Helices are awkward things to grip. Their backbone hydrogen bonds are largely spoken for, so a binder has to work with the side chains and whatever backbone is left exposed, on a surface where charged and greasy groups sit side by side. That is the problem posed by this mostly helical site on a transglycosylase SLT domain-containing protein from Gammaproteobacteria.

The target: MRKHFQAFLSVALTLTLSGHAIADIDNCFMEAAGRYKVPAKLLKAIALVESNNKTDAINGKNSDGSRDYGLMQINSQHLERLQPYRITAPVLVRDPCTNIHVGAWILAENLVTTKGNLWAAVGAYNAGFSTKPKVQKARRKYVAKVRNALQRIGE

The starting nanobody: QVQLQESGGGLVQAGGSLRLTCALSERSFLLVALGWFRQPPGKEREFVASLRLSSGRTHYTDSVKGRFTISRDNAENTLYLQMNSLKTEDTAVYYCAASAIYSGLSEEEYAYWGQGTQVTVSS

A model of the two together, with the target as the first chain:
Amino acid sequence: MRKHFQAFLSVALTLTLSGHAIADIDNCFMEAAGRYKVPAKLLKAIALVESNNKTDAINGKNSDGSRDYGLMQINSQHLERLQPYRITAPVLVRDPCTNIHVGAWILAENLVTTKGNLWAAVGAYNAGFSTKPKVQKARRKYVAKVRNALQRIGE
Amino acid sequence: QVQLQESGGGLVQAGGSLRLTCALSERSFLLVALGWFRQPPGKEREFVASLRLSSGRTHYTDSVKGRFTISRDNAENTLYLQMNSLKTEDTAVYYCAASAIYSGLSEEEYAYWGQGTQVTVSS
Repeated sequence: MRKHFQAFLSVALTLTLSGHAIADIDNCFMEAAGRYKVPAKLLKAIALVESNNKTDAINGKNSDGSRDYGLMQINSQHLERLQPYRITAPVLVRDPCTNIHVGAWILAENLVTTKGNLWAAVGAYNAGFSTKPKVQKARRKYVAKVRNALQRIGE
Repeated sequence: QVQLQESGGGLVQAGGSLRLTCALSERSFLLVALGWFRQPPGKEREFVASLRLSSGRTHYTDSVKGRFTISRDNAENTLYLQMNSLKTEDTAVYYCAASAIYSGLSEEEYAYWGQGTQVTVSS
């Protein structure tokens, strides 16, 4: 009886802490989606494709020498314009909610550039806007990955 | 550029109240938190309260909980700090600040600052 009571309390506390951490990240996706007018499930799908949901992911192997940081794999090309906000590479890695907001902001900028074409904006998140056939292929491949991830996390 | 301007400071007796106002000149796409900090005489600047813009969630340093209330008027782009039951140890220069970093609890996370307003609490 006493052993089951303590096990109940320990399990409840553990689940509460784990559920709270997951709910905090989910809340950040929903807040960023509302703020930047992009779909929350789409942001979650991009995070899954980019980092497998690892908040501390760093990619240093881009052929142009750039790096990608954190949950949404924010490219180092953005660091100069993030600097006035004190958003640095370490912040992008240690603060997943800031990372999500920056990723959502980039996607929203892509939506403006594509005049609301959502899947063109998603493709450009990874491969940019070049009209070269190689880049067009990269965008289509990336969109396919994101569509697949979107189905895996549910409708 | 984001510019912040505090007002409402002054001299007040212990037990009294003041309301500080912070006007923001414009809203940046990346700002996520607004906050109040204070610098007591001869001490380092310290966190007082913060407000997350999207959720309205607030945080307070322990010494002001139950006495101070942070709030905003989104339509007028204005942040407030209502300070009740003031104590002599609340004497400080009060600063409003804005952050694009989600936690909004530490000073180094805030990129934009006002010039400060003096609050003096006399016994």

Residues are numbered sequentially along each chain, not by an antibody scheme. The structures are predictions, and every verdict on binding is computed from their interfaces rather than measured. Each mutant is built on and compared with the best design so far, called the parent.

## Mutant 1: A100I/I101Q

A100I/I101Q scores far below the starting design. In the parent's CDR3, A100 rests against the target's Y85 and I87, and I101 against its R86 and V91. The mutant cannot be placed reliably on the target. Crowding at 100 or added polarity at 101 could each be responsible.

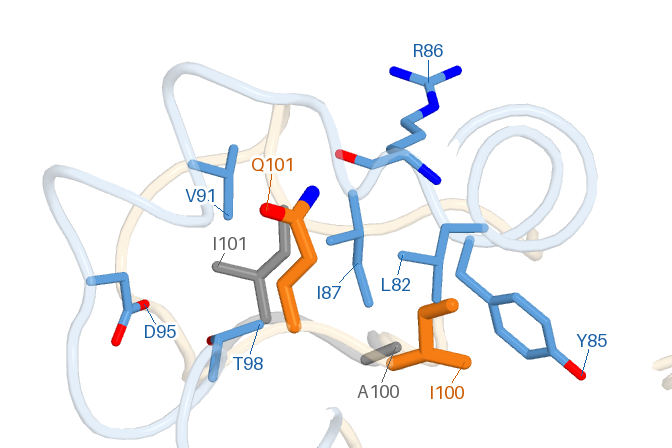
A100I/I101Q laid onto the parent's pose near target Y85, R86, I87 and V91, with old side chains gray, new ones orange and target residues blue. Dashes in these pictures mark polar contacts in a single prediction; the text counts only contacts that most of the models share.

## Mutant 2: L30Y/A111Y/Y112F

L30Y/A111Y/Y112F is expected to be a much weaker binder. All three original residues touch the target's Y85, with L30 in CDR1 also reaching its W105 and A111 in CDR3 its R86. No trustworthy complex emerges, perhaps because the extra rings crowd an already well-covered tyrosine.

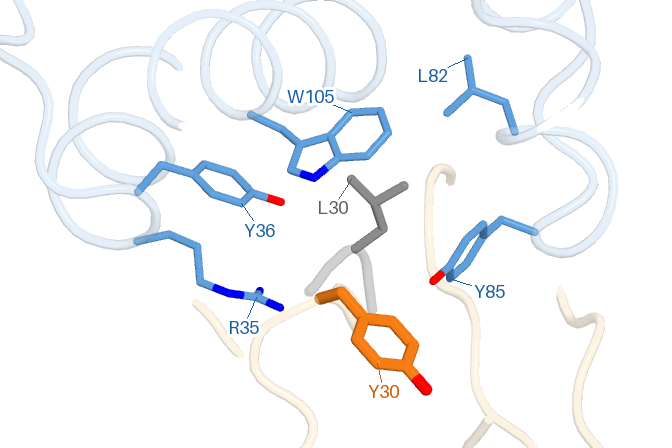
L30Y overlaid on the parent's pose, among target Y36, Y85 and W105.

## Mutant 3: F29L/A111W

Predicted affinity decreases sharply with F29L/A111W. F29 in CDR1 hydrogen-bonds to the target's R35 and Y36 through its backbone, which leucine could in principle also do. That casts suspicion on the bulky tryptophan beside target Y85 and R86, but the mutant's placement is too uncertain to tell.

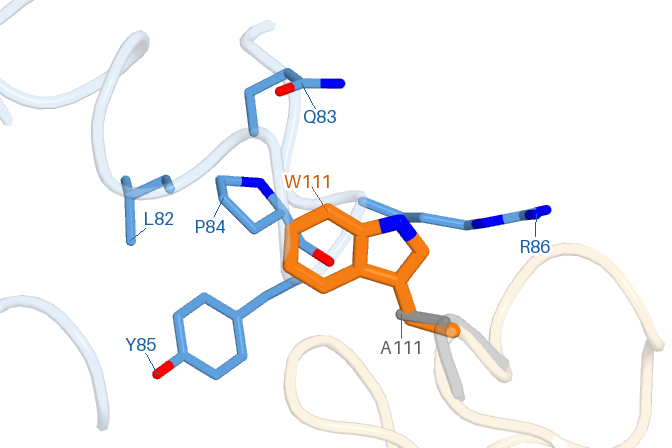
A111W set into the parent's pose beside target P84, Y85 and R86.

## Mutant 4: F29P/Y102F/E109D

F29P/Y102F/E109D scores above the parent and takes its place. P29 keeps the backbone hydrogen bonds to target R35 and Y36, and its ring may stiffen CDR1.

In CDR3, F102 gives up the tyrosine's hydrogen bond to target E31 and its contact with C28. It keeps its backbone bonds to the target's D95 and T98, and its ring lies against C97, T98 and H101. D109 forms a salt bridge with target R94, where the glutamate had no steady partner. Any of the three mutations could contribute, though the hydroxyl at 102 is evidently dispensable.

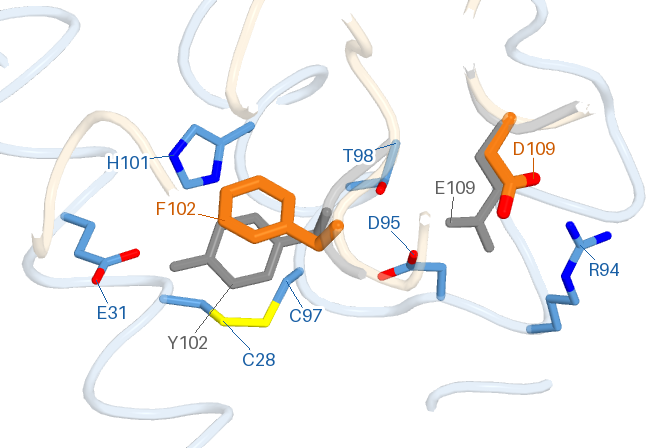
Y102F and E109D with target E31, R94, D95, C97, T98 and H101.

## Mutant 5: A100K/I101V

A100K/I101V is predicted to weaken binding greatly, and the model finds no convincing way to dock it. Lysine brings a long, charged chain to the alanine's nonpolar spot by target Y85 and I87. Valine shortens the side chain that reached target R86 and V91. Either could unsettle CDR3.

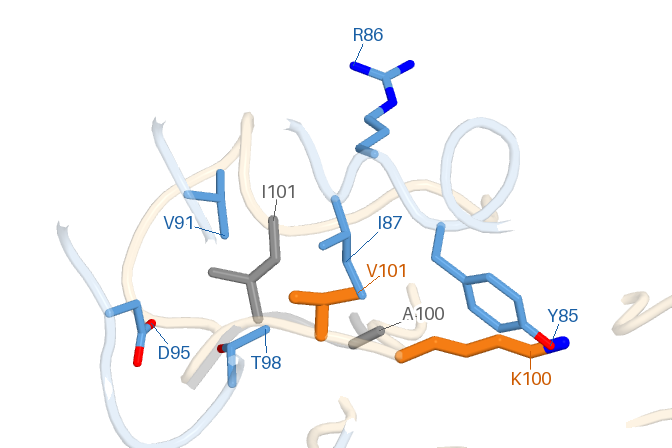
A100K/I101V superposed on the parent's pose, near target Y85, R86, I87 and V91.

## Mutant 6: P29I/L30Y

P29I/L30Y scores far below the parent. L30 now nestles among the target's Y85, V102 and W105, while P29 bonds to its R35 and Y36. The mutant has no dependable binding geometry. Tyrosine may fit poorly in the leucine's space, although the loss of proline could matter too.

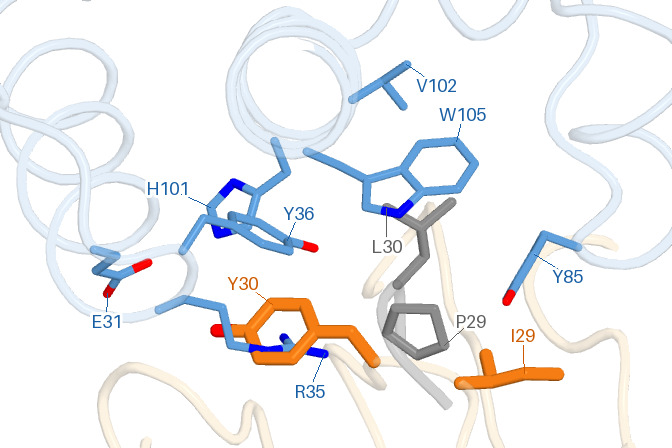
P29I/L30Y laid onto the parent's pose, with target R35, Y36, Y85, V102 and W105.

## Mutant 7: R52K/A100P

With R52K/A100P, predicted affinity decreases steeply and the complex becomes uncertain. R52 in CDR2 only grazes target E31, and lysine keeps its charge. Proline seems the likelier problem, since it constrains the backbone just where CDR3 meets target Y85 and I87.

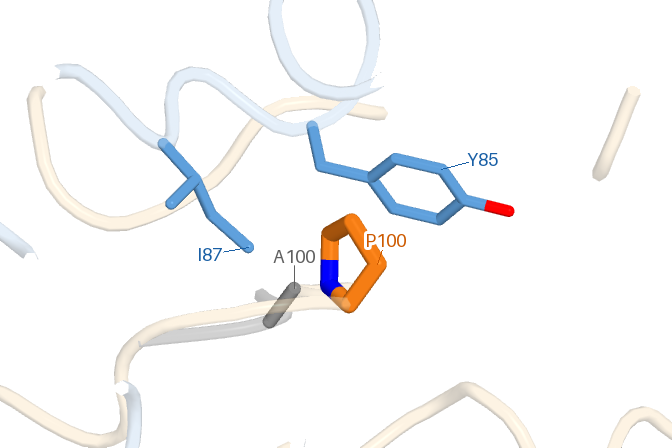
A100P placed on the parent's pose next to target Y85 and I87.

## Mutant 8: L30F/L31I

L30F/L31I is expected to be a far weaker binder. F30 still contacts the target's Y85 and W105 but misses its V102, while I31 keeps the backbone bond to target R35. Elsewhere, the binder's S28 loses its hydrogen bond to target Y85, and A111 loses touch with target R86. Shape seems to matter here, since both mutations preserve hydrophobicity.

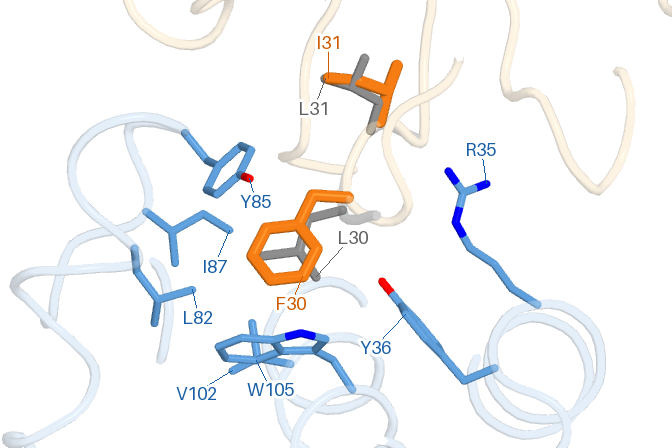
L30F/L31I among target R35, Y85, V102 and W105.

## Mutant 9: P29F/L30I/L31I

P29F/L30I/L31I also scores far below the parent. F29 trades the backbone bond to target Y36 for nonpolar contact with Y36 and W105, and both it and I31 still bond to target R35. I30 meets the target's Y85 and W105 but not its V102.

The binder's S28 and A111 suffer the same losses as in the previous mutant, and a new salt bridge from binder R57 to target D24 does not rescue the design. Isoleucine branches closer to the backbone than leucine, which may spoil the fit at 30, 31 or both.

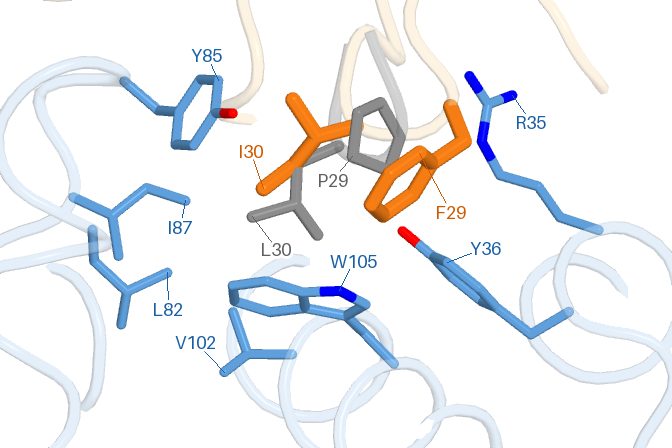
P29F and L30I beside target R35, Y36, Y85, V102 and W105.

## Mutant 10: V32L/A111G

V32L/A111G is predicted to weaken binding substantially. L32 in CDR1 presses against target H101, which valine only brushed. Meanwhile, the binder's F102 loses the target's H101 and T98 and picks up its C28, suggesting that leucine displaces the ring. G111, lacking alanine's methyl group, loses target Y85 and merely skims P84 and R86. The binder's Y112 gains contact with target P84, apparently too little to compensate.

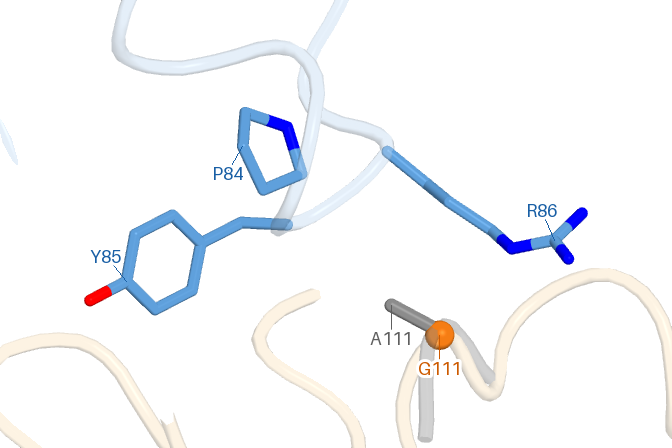
A111G alongside target P84, Y85 and R86.

## Mutant 11: L30Q/S55K

Predicted affinity decreases markedly for L30Q/S55K, which has no credible docked arrangement. S55 in CDR2 has only a glancing contact with target E31, and a lysine there might in principle pair with that acid. Glutamine, however, brings a polar amide to the target's Y85, V102 and W105, a plausible source of the loss.

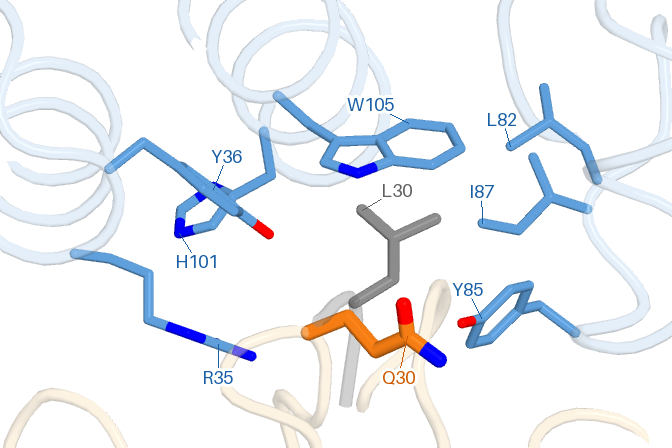
L30Q overlaid on the parent's pose, near target Y36, Y85 and W105.

## Mutant 12: P29S/A111H

P29S/A111H scores far below the parent, and the model cannot settle on how it sits. Serine frees the backbone that bonded to target R35 and Y36, while histidine replaces a methyl with a ring beside target Y85 and R86. Looseness and crowding are both possible causes.

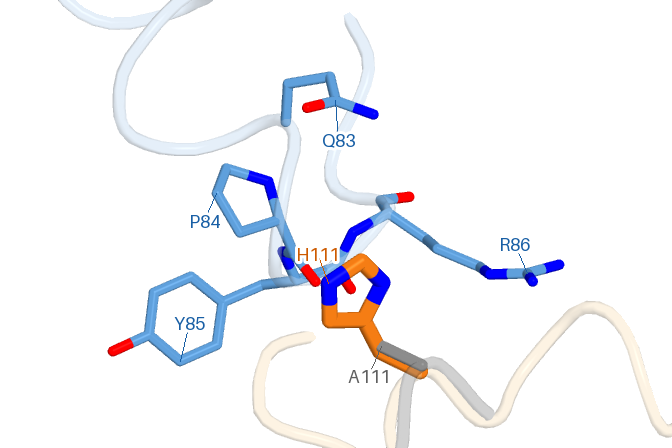
A111H superposed on the parent's pose by target P84, Y85 and R86.

## Mutant 13: L30A/S55I

L30A/S55I is expected to be a much weaker binder. A30 keeps target Y85 but no longer reaches V102 or W105, and I55 finds no steady partner. The binder's S28 loses its hydrogen bonds to target R35 and Y85, and P29 its bond to target Y36. New contacts, from binder R57 to target D24 and binder I101 to target I87, do not make up the difference. The pattern suggests that leucine helps hold the neighboring CDR1 backbone in place.

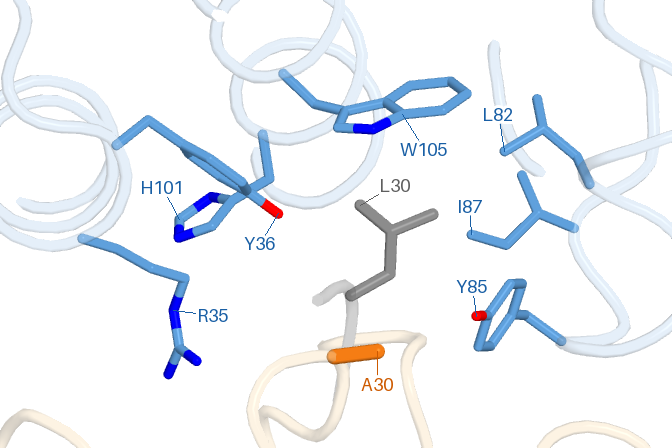
L30A with target R35, Y36, Y85 and W105.

## Mutant 14: P29D/S103F

P29D/S103F is predicted to weaken binding severely, leaving no reliable model of the complex. S103 in CDR3 hydrogen-bonds to target D95 through both backbone and side chain, and phenylalanine has no hydroxyl to offer. Aspartate at 29 might attract target R35, but it also removes proline's constraint and sets a charge near aromatic rings.

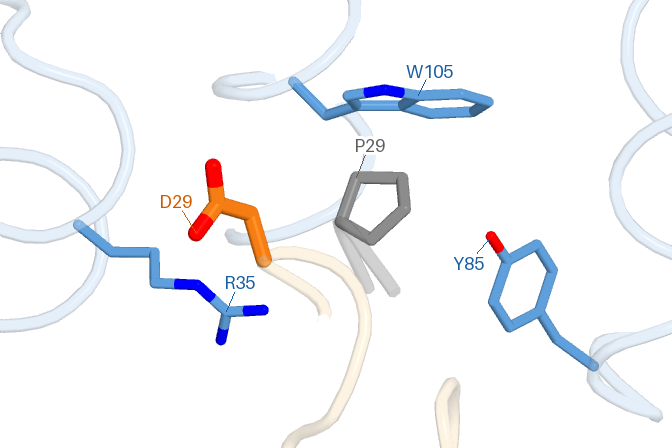
P29D laid onto the parent's pose near target R35, Y85 and W105.

## Mutant 15: S54F/A111Q

S54F/A111Q scores far below the parent. Both mutations enlarge small contact residues: S54 in CDR2 lies against target E31, and A111 against target Y85 and R86. The mutant's position on the target is unresolved, so overcrowding at either spot is only a guess.

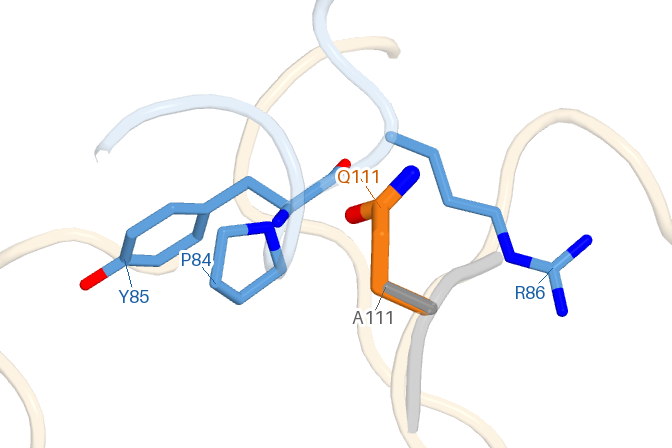
A111Q set into the parent's pose beside target P84, Y85 and R86.

## Mutant 16: S28G/Y110Q

Predicted affinity increases with S28G/Y110Q, which becomes the parent. G28 keeps the backbone bond to target R35 but gives up serine's hydrogen bond and packing with target Y85, a ring that the binder's P29 now touches. Q110 in CDR3, like the tyrosine before it, only brushes target R86.

There are apparent costs: binder A111 loses target R86, binder Y112 loses target Y85, and binder R27 approaches the like-charged R35 of the target. Glycine may let CDR1 settle more comfortably, but the contacts do not clearly explain the gain.

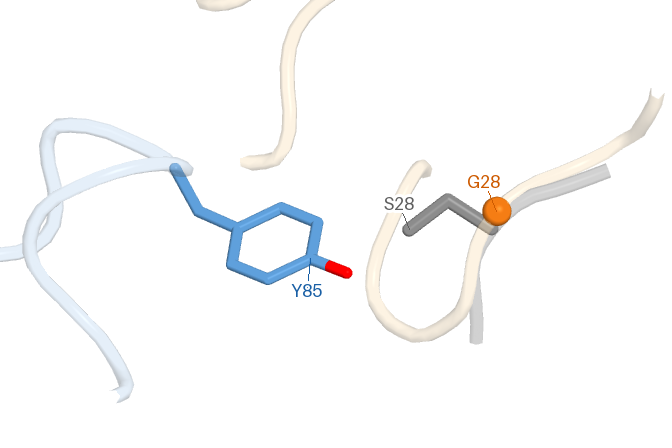
S28G next to target Y85.

## Mutant 17: S54I/E107P

S54I/E107P is predicted to strengthen binding, and both mutations are carried forward. I54 keeps serine's contact with target E31 and extends to R35. These charged residues have nonpolar stems on which an isoleucine can rest. Binder R27 is no longer close to target R35, though binder V32 loses contact with target H101. Position 107 in CDR3 has no steady partner before or after, so any help from proline is probably indirect.

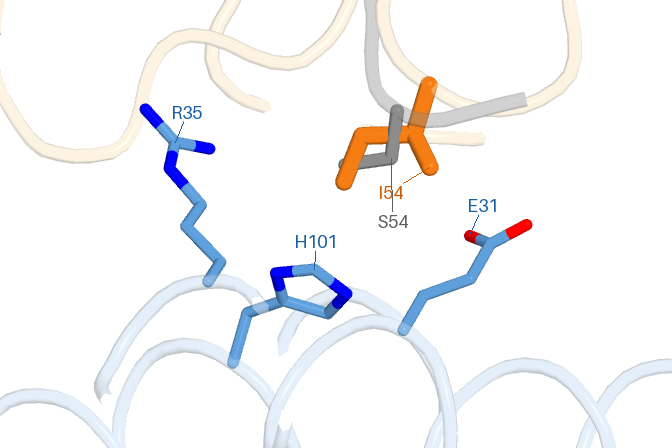
S54I with target E31, R35 and H101.

## Mutant 18: P29M/A100L/F102H

P29M/A100L/F102H is expected to be a far weaker binder, and it yields no dependable complex. Methionine replaces the rigid ring against target Y85, leucine adds bulk by target Y85 and I87, and histidine makes the ring against target C97, T98 and H101 more polar. The three effects cannot be separated.

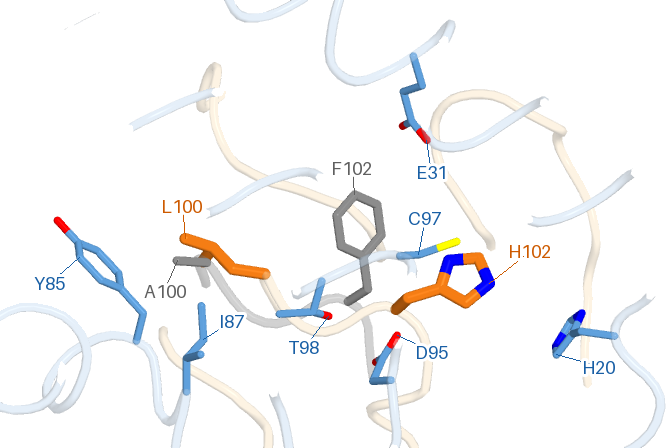
A100L and F102H overlaid on the parent's pose, near target Y85, I87, C97 and T98.

## What this target wants

The best design is mutant 17, which carries S28G/F29P/S54I/Y102F/E107P/E109D/Y110Q. It scores far above the start, and its interface is modelled with confidence.

Its sequence: QVQLQESGGGLVQAGGSLRLTCALSERGPLLVALGWFRQPPGKEREFVASLRLISGRTHYTDSVKGRFTISRDNAENTLYLQMNSLKTEDTAVYYCAASAIFSGLSPEDQAYWGQGTQVTVSS

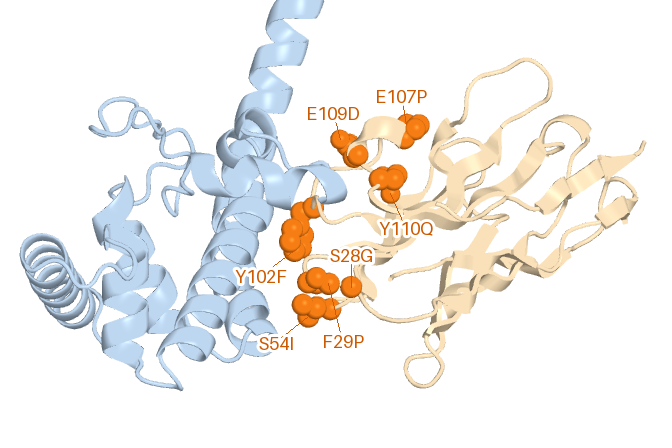
The whole final complex, with the target pale blue, the binder pale orange and side chains that differ from the start as orange spheres.

Every mutant combines mutations, so preferences at single positions remain inferences. The predictions favor close nonpolar cover for the target's Y85, supplied by the binder's P29, L30, A100 and A111. Leucine at 30 also reaches target V102 and W105, and alanine appears to be the size that fits at 100 and 111.

In CDR3, they favor isoleucine at 101 against target R86 and V91, phenylalanine at 102 against target C97, T98 and H101, and serine at 103 bonding to target D95. In CDR2, I54 covers the target's E31 and R35, and R57 pairs with its D24. Backbone hydrogen bonds complete the interface: binder G28 and L31 to target R35, F102 to target D95 and T98, and E108 to target R86.

The predictions disfavor every tested mutant that replaces L30, A100 or A111, or removes P29 once it is in place. They argue against adding bulk or polarity around the target's Y85, and against trusting a new salt bridge to repay lost packing.